The target is a fungal O-methyltransferase.

Target sequence: MADIASLDRHLASLQASPTTIDLLRDLHTQALTEPPYVSTDNQPASVALDRFVALEPDKCALVYLLLRAAGARYVVEAGTSFGVSTIWLALAVGQNAGLQNSDGIVIATENEPTKASRAREHWKRAGRDVEKWIRLKEGDLRETLKTDVPEQIDFLLLDIWSALALPTLKVIKTRLKPGALIVADNVVSSKDGYADLIAYLDDPRNRFKTTTAPYSGGLLVAVYTGN

Starting minibinder sequence: NSFFEILMMIYEVLYEGEPLTEKELQDLRDLLIEKAKELDKENDDDDDDEEKKAEKKAYRKEFFYLLSILNRLIREEERRRRERRRRR

The predicted pose of the binder on its target:
Amino acid sequence: MADIASLDRHLASLQASPTTIDLLRDLHTQALTEPPYVSTDNQPASVALDRFVALEPDKCALVYLLLRAAGARYVVEAGTSFGVSTIWLALAVGQNAGLQNSDGIVIATENEPTKASRAREHWKRAGRDVEKWIRLKEGDLRETLKTDVPEQIDFLLLDIWSALALPTLKVIKTRLKPGALIVADNVVSSKDGYADLIAYLDDPRNRFKTTTAPYSGGLLVAVYTGN
Amino acid sequence: NSFFEILMMIYEVLYEGEPLTEKELQDLRDLLIEKAKELDKENDDDDDDEEKKAEKKAYRKEFFYLLSILNRLIREEERRRRERRRRR
């Protein structure tokens, strides 16, 4: 409700073509206006897979601006789903890569092949300026992130099942640059599932500094200090 | 038992135990759907504050993650069953 009323305000934070803005408006509208779940007794199981879950527009706008401010080019997204937030990440990476005359990549992750297929369709509709920056790794990210990931990671988005958040961070921890950003969604709302991640980040031996921004459900922002 | 404990139990059954039969996968899917119905009923409560609504939304996201995995496994078993029928 309130998120729909402010959707265009958050899209205004994004530097993108009108075509990409229109696509994002459509995709976020679908996620924000999704009807209540209906029993599968009357519907095939595939209806449950079509339930559209996406990172909210206000959080996407913050993440985009954080990437732009940090000059981030090597980004990992844990929990790609239908690929909506991935578009925001790819735009930031491409714009930073262009400004720095350098390369970049968004490593996207999704375990469910129907969601992965729909994400690829959305990126294709967004165009080459988005799609060219994305490499989707399908499968269990605890395995797929062990290889073919950049040696230096600027940014990690944790928008995945909360129990997988710490395992995911640990798989890529040795690749984090000092100054790398980590963002985790719903750390207050899913506090039981995030308890191990929070304990890990709060341990000074692991070299993170954190704050939780007062977005819906709590949005954790962390910096890897490296020292 | 807490909702998170139920999700962890289902995850452990899926990834820590013996491969499940199609019926067992369907039974687990039905369990998750029943819990999703309970969560949707709670989301219809007009008295919830914004923090409670955000909590319900976050748990709903985690439900659909596990449902997507179960549906993938069920489709794989349906494919294998169709292939066995073609041999006959």

All structures and effects on binding described here are computational predictions, not measurements.

## Mutant 1: Y15H and E62A

Carrying Y15H in helix 1 and E62A in helix 3, the binder forms a weaker predicted interaction with the target than the starting design does. The mutations shrink an aromatic ring and remove a negative charge. Neither design can be placed reliably on the target, so contacts cannot explain the difference, and the starting design remains the current lead.

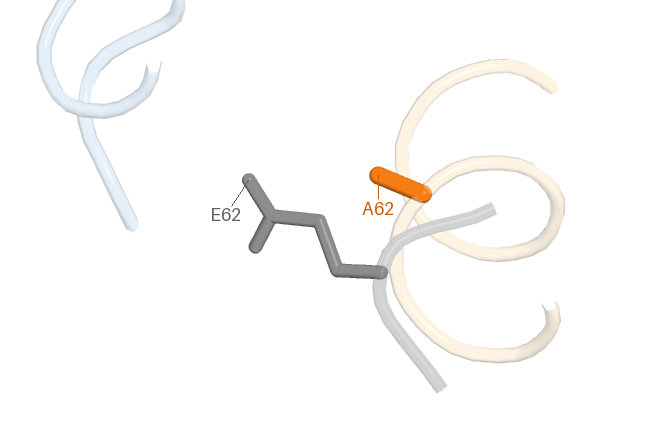
E62A, with the old binder overlaid on the new pose, the old side chain gray and the new one orange; target residues, blue in other close-ups, are too distant to appear. Dashes in these pictures mark polar contacts in a single prediction; the text follows the consensus of the predictions, so the two can differ.

## Mutant 2: K57E and S68M

With K57E and S68M applied to helix 3, binding is predicted to be reduced. One mutation reverses a charge, and the other replaces a small hydroxyl side chain with a longer, nonpolar one. The pose stays uncertain, and both are dropped.

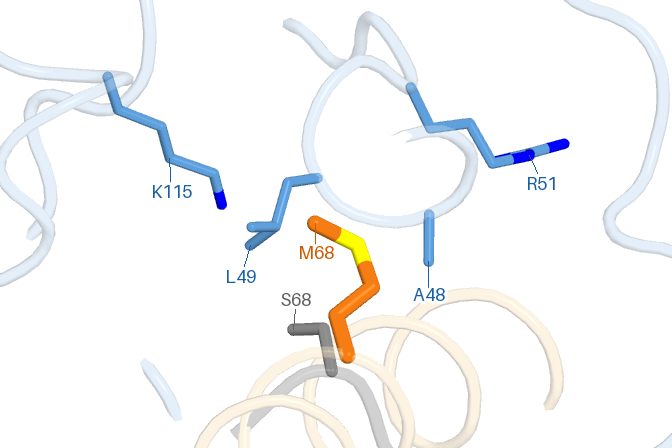
S68M, with the old binder overlaid on the new pose, beside target A48, L49, R51 and K115.

## Mutant 3: A54R and Y59I

With A54R and Y59I, the computed affinity falls. Helix 3 gains a positive charge and trades an aromatic ring for a branched aliphatic group, but there is no dependable pose to interpret. The current lead is unchanged.

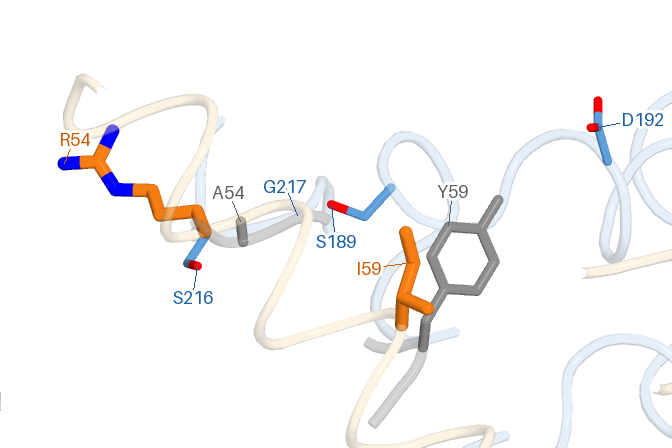
A54R and Y59I, with target S189, D192, S216 and G217.

## Mutant 4: N71F and R72Q

In the modelled complex, N71F together with R72Q is an affinity-reducing change. The pair makes the later part of helix 3 more hydrophobic and less positive. The binding mode is again unresolved, and neither mutation is kept.

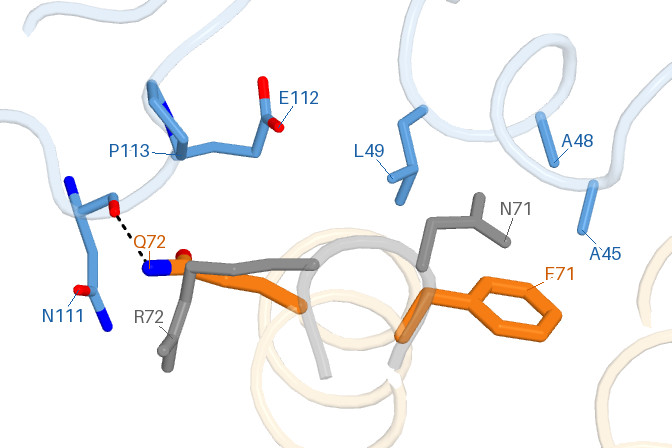
N71F and R72Q, with target A45, A48, L49, N111, E112 and P113.

## Mutant 5: S68R

The S68R mutant is predicted to bind more loosely than the current lead. Like methionine earlier, arginine adds bulk at this helix 3 position, though without a reliable pose size is only a possible cause. Serine stays.

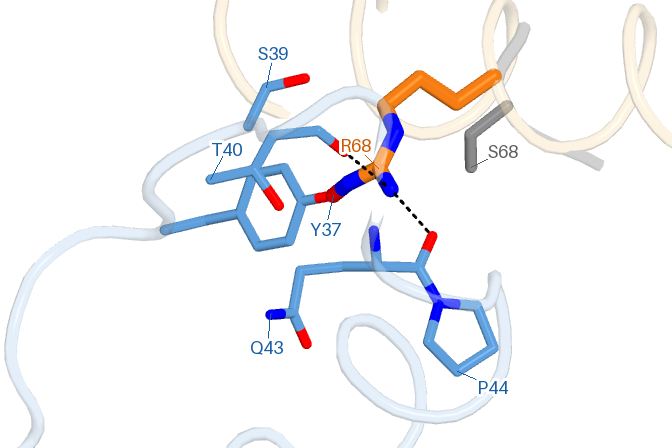
S68R, with the old binder overlaid on the new pose, beside target Y37, S39, T40, Q43 and P44.

## Mutant 6: A36L

Carrying A36L in helix 2, the binder forms a far stronger predicted interaction than the current lead. A well-defined pose emerges, in which binder L36 rests against target Y37. Leucine reaches farther than alanine and offers more nonpolar surface to an aromatic ring, which plausibly anchors the helix. This mutant becomes the current lead.

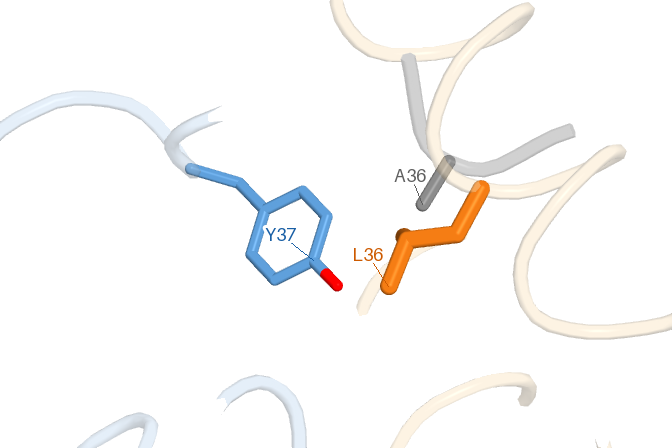
A36L, with target Y37.

## Mutant 7: I69H

With I69H applied to helix 3, predicted binding is greatly reduced. Isoleucine lies against target N111, whereas histidine hydrogen-bonds to it. Elsewhere, binder I33 and K37 pick up target Y37, but binder L7 loses target W161 and binder E62 no longer packs against target S162. The new hydrogen bond apparently does not repay the cost of accommodating a polar ring, and the mutation is discarded.

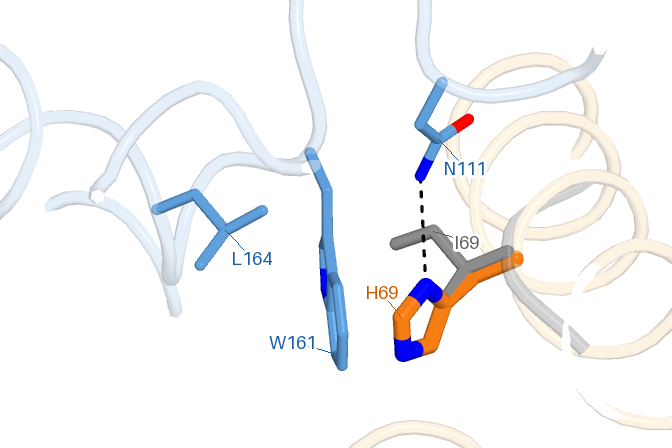
I69H, with target N111, W161 and L164.

## Mutant 8: K61Q

With K61Q in helix 3, the computed affinity falls sharply. In the current lead, the lysine lies against target V53 and forms salt bridges with target D159 and D185. With glutamine, the binder no longer has a well-defined pose. A neutral amide cannot balance those carboxylates, which suggests that charge pairing helps fix the binder's orientation. Lysine is retained.

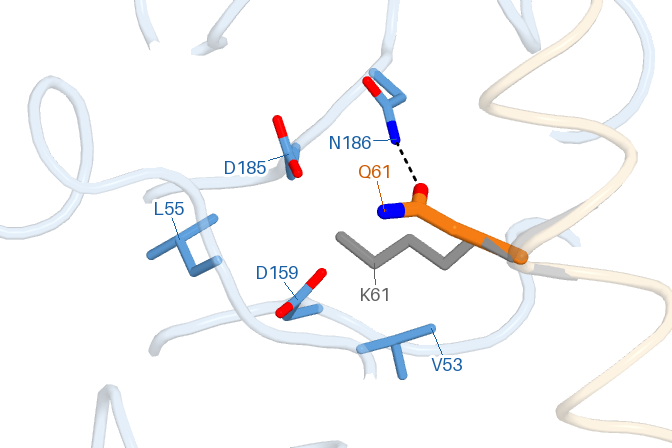
K61Q, with target V53, L55, D159, D185 and N186.

## Mutant 9: R75Y

In the modelled complex, R75Y in helix 3 is a strongly affinity-reducing change. Arginine forms a salt bridge with target E112, while tyrosine finds no consistent partner. Binder Y15 also loses target W161 and L164, and binder D40 loses target Y37. The ion pair may therefore steady distant parts of the interface, and arginine stays.

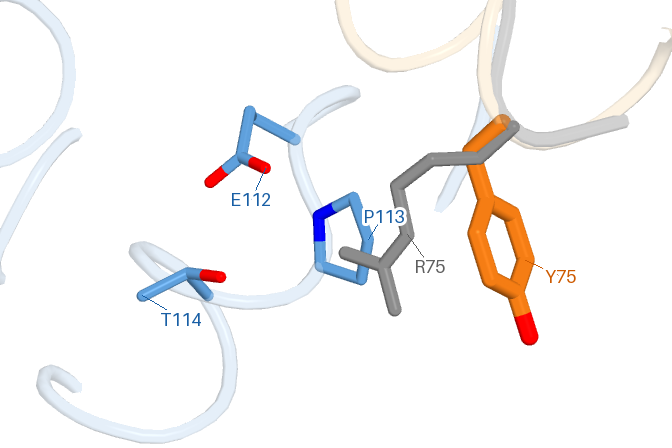
R75Y, with target E112, P113 and T114.

## Mutant 10: D40E and E55R

The mutant with D40E in helix 2 and E55R in helix 3 is predicted to bind more tightly. Binder D40 contacts target Y37; the longer E40 also reaches target P36 and hydrogen-bonds to the Y37 backbone. Binder residue 55 only grazes target S189, before and after. Elsewhere, binder K61 gains packing against target D159, while binder R72 loses target P113.

The contacts point to glutamate's extra reach, but neither mutation is tested alone. Both pass into the current lead.

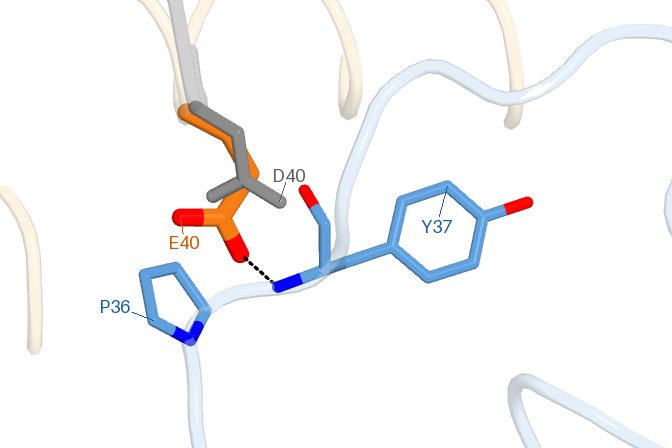
D40E, with target P36 and Y37.

## Mutant 11: I33K

Carrying I33K in helix 2, the binder forms a far weaker predicted interaction than the current lead. Isoleucine just brushes target Y37, and lysine skims target Y37, S39, Q43, P44 and A45 without settling on any.

Despite some new packing elsewhere, binder R60 now approaches the like-charged target R51, and binder K61, F64 and I69 lose packing against target D159, A48 and W161, respectively. These indirect shifts may account for the loss. The mutation is dropped.

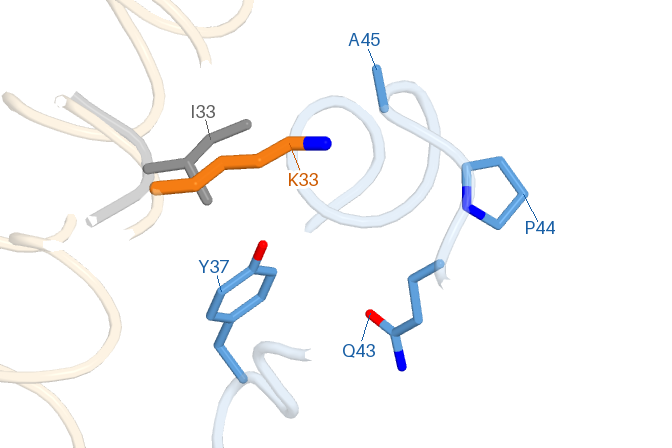
I33K, with target Y37, Q43, P44 and A45.

## Mutant 12: M8F and E62D

With M8F in helix 1 and E62D in helix 3, binding is expected to be much reduced. Binder M8 has no regular partner, and F8 makes only glancing contact with target W161. Binder E62 hydrogen-bonds to target S190 and to the side chain and backbone of target S162, whereas D62 keeps only the packing against W161.

Aspartate has the same charge but probably falls short of the serines, although M8F may also contribute. Neither is kept.

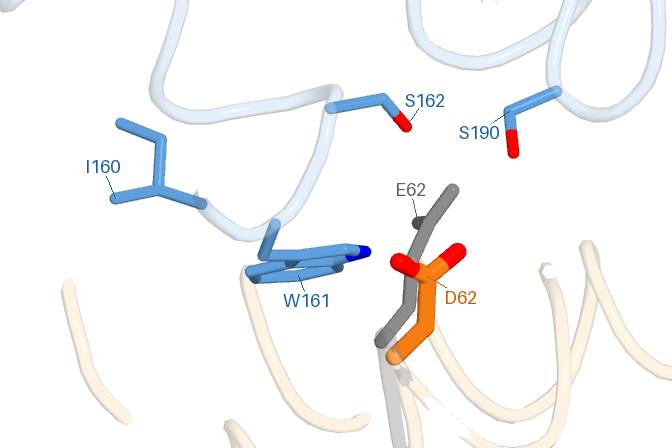
E62D, with target I160, W161, S162 and S190.

## Mutant 13: Y11F and A58L

With Y11F in helix 1 and A58L in helix 3, predicted affinity drops steeply. In the current lead, binder Y11 sits against target W161 and A163, and binder A58 against target N186. The mutant cannot be placed reliably. Loss of the tyrosine hydroxyl, crowding by leucine or both could be responsible, and the pair is discarded.

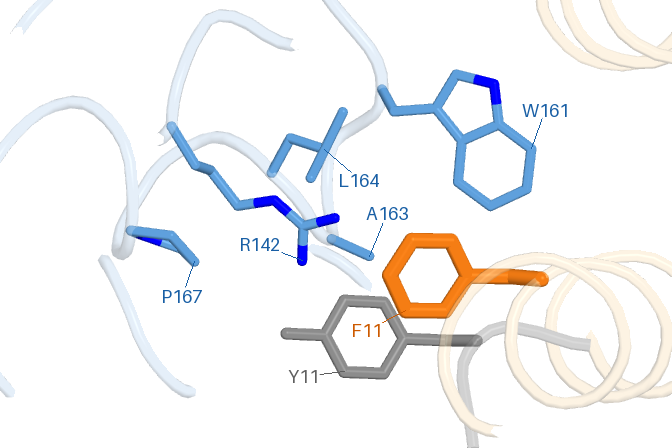
Y11F, with target R142, W161, A163, L164 and P167.

## Mutant 14: L66V and I69V

In the modelled complex, L66V with I69V in helix 3 is an affinity-enhancing change. Binder V66 keeps leucine's contact with target W161, while V69 gives up isoleucine's contact with that ring and only grazes target N111. In helix 1, binder I10 now meets target W161 and binder Y11 meets target L164.

Trimming these side chains while keeping them nonpolar may let helix 1 settle closer, though their separate effects are unknown. This mutant becomes the current lead.

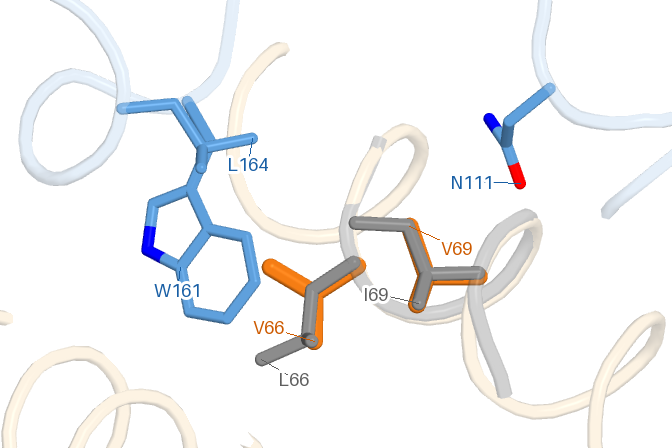
L66V and I69V, with target N111, W161 and L164.

## Mutant 15: A58H

The A58H mutant is predicted to bind more loosely. At this helix 3 position, alanine simply touches target N186; histidine contacts target N186, S189 and S190 and hydrogen-bonds to N186 and S190. However, binder E62 loses its own hydrogen bond to S190, and binder I10 loses target W161. The larger side chain seems to compete with existing interactions, and alanine is retained.

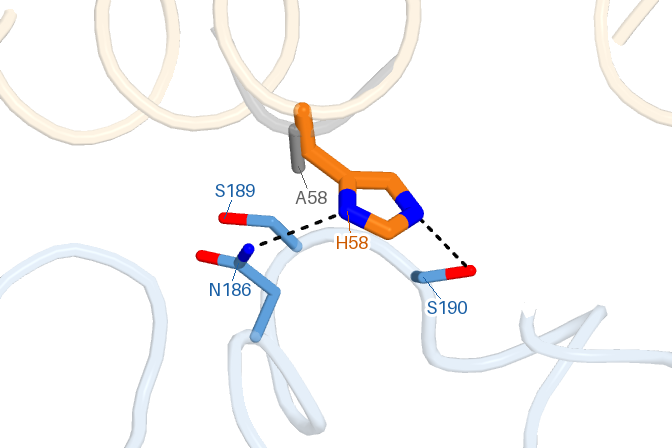
A58H, with target N186, S189 and S190.

## Mutant 16: R29A

Carrying R29A in helix 2, the binder forms a predicted interaction that roughly matches that of the current lead. Arginine leans on target A45, which alanine scarcely reaches. Binder I33, L67 and V69 gain packing against target P44, A45 and N111, respectively, while binder N71 loses target L49. The changes appear to cancel, and the current lead stands.

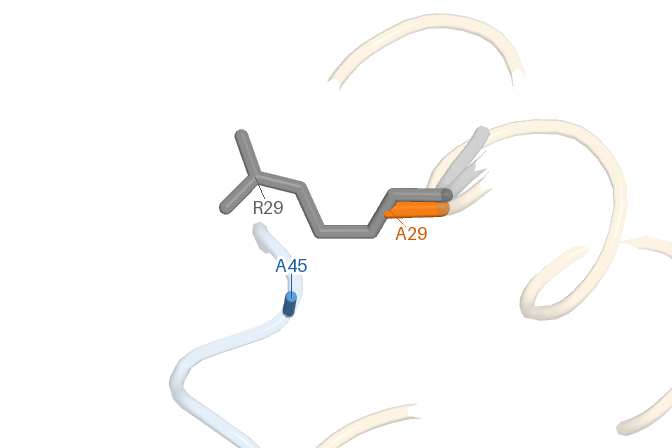
R29A, with target A45.

## The resulting design

The best design is mutant 14, which carries A36L, D40E, E55R, L66V and I69V. Its interface is modelled with confidence, and its predicted binding is far stronger than that of the starting design.

Final sequence: NSFFEILMMIYEVLYEGEPLTEKELQDLRDLLIEKLKELEKENDDDDDDEEKKARKKAYRKEFFYVLSVLNRLIREEERRRRERRRRR

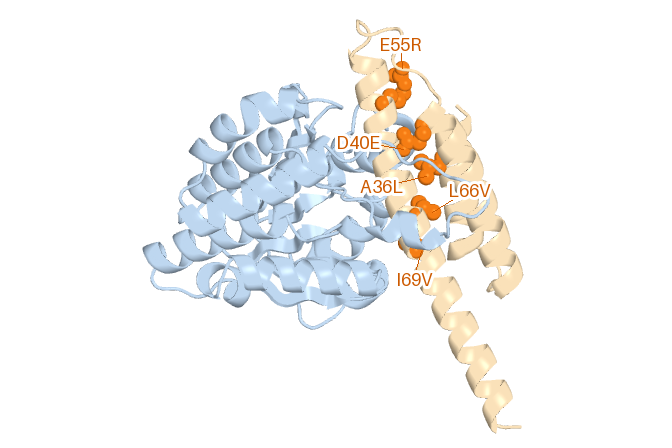
The whole final complex, with the target pale blue, the binder pale orange and the side chains that differ from the start as orange spheres.

## What the target wants

The predictions favor a binder whose helix 3 supplies specific polar partners: a positive K61 for target D159 and D185, a positive R75 for target E112, and a glutamate at 62 long enough to reach target S162 and S190. On helix 2, they favor leucine at 36 against target Y37, the clearest single gain. Glutamate at 40 reaches the backbone of the same loop, although its benefit is seen only alongside E55R.

Target W161 is the centre of a hydrophobic cluster formed by binder I10, Y11, L14, Y15, Y65 and V66. In this region, the predictions prefer a pair of compact valines at 66 and 69 to the larger original residues.

They disfavor neutral replacements at binder positions 61 and 75, lysine at 33, histidine at 69, and probably a shorter acid at 62 or added bulk at 58. A new hydrogen bond is no assurance of better predicted binding when it displaces contacts already in place.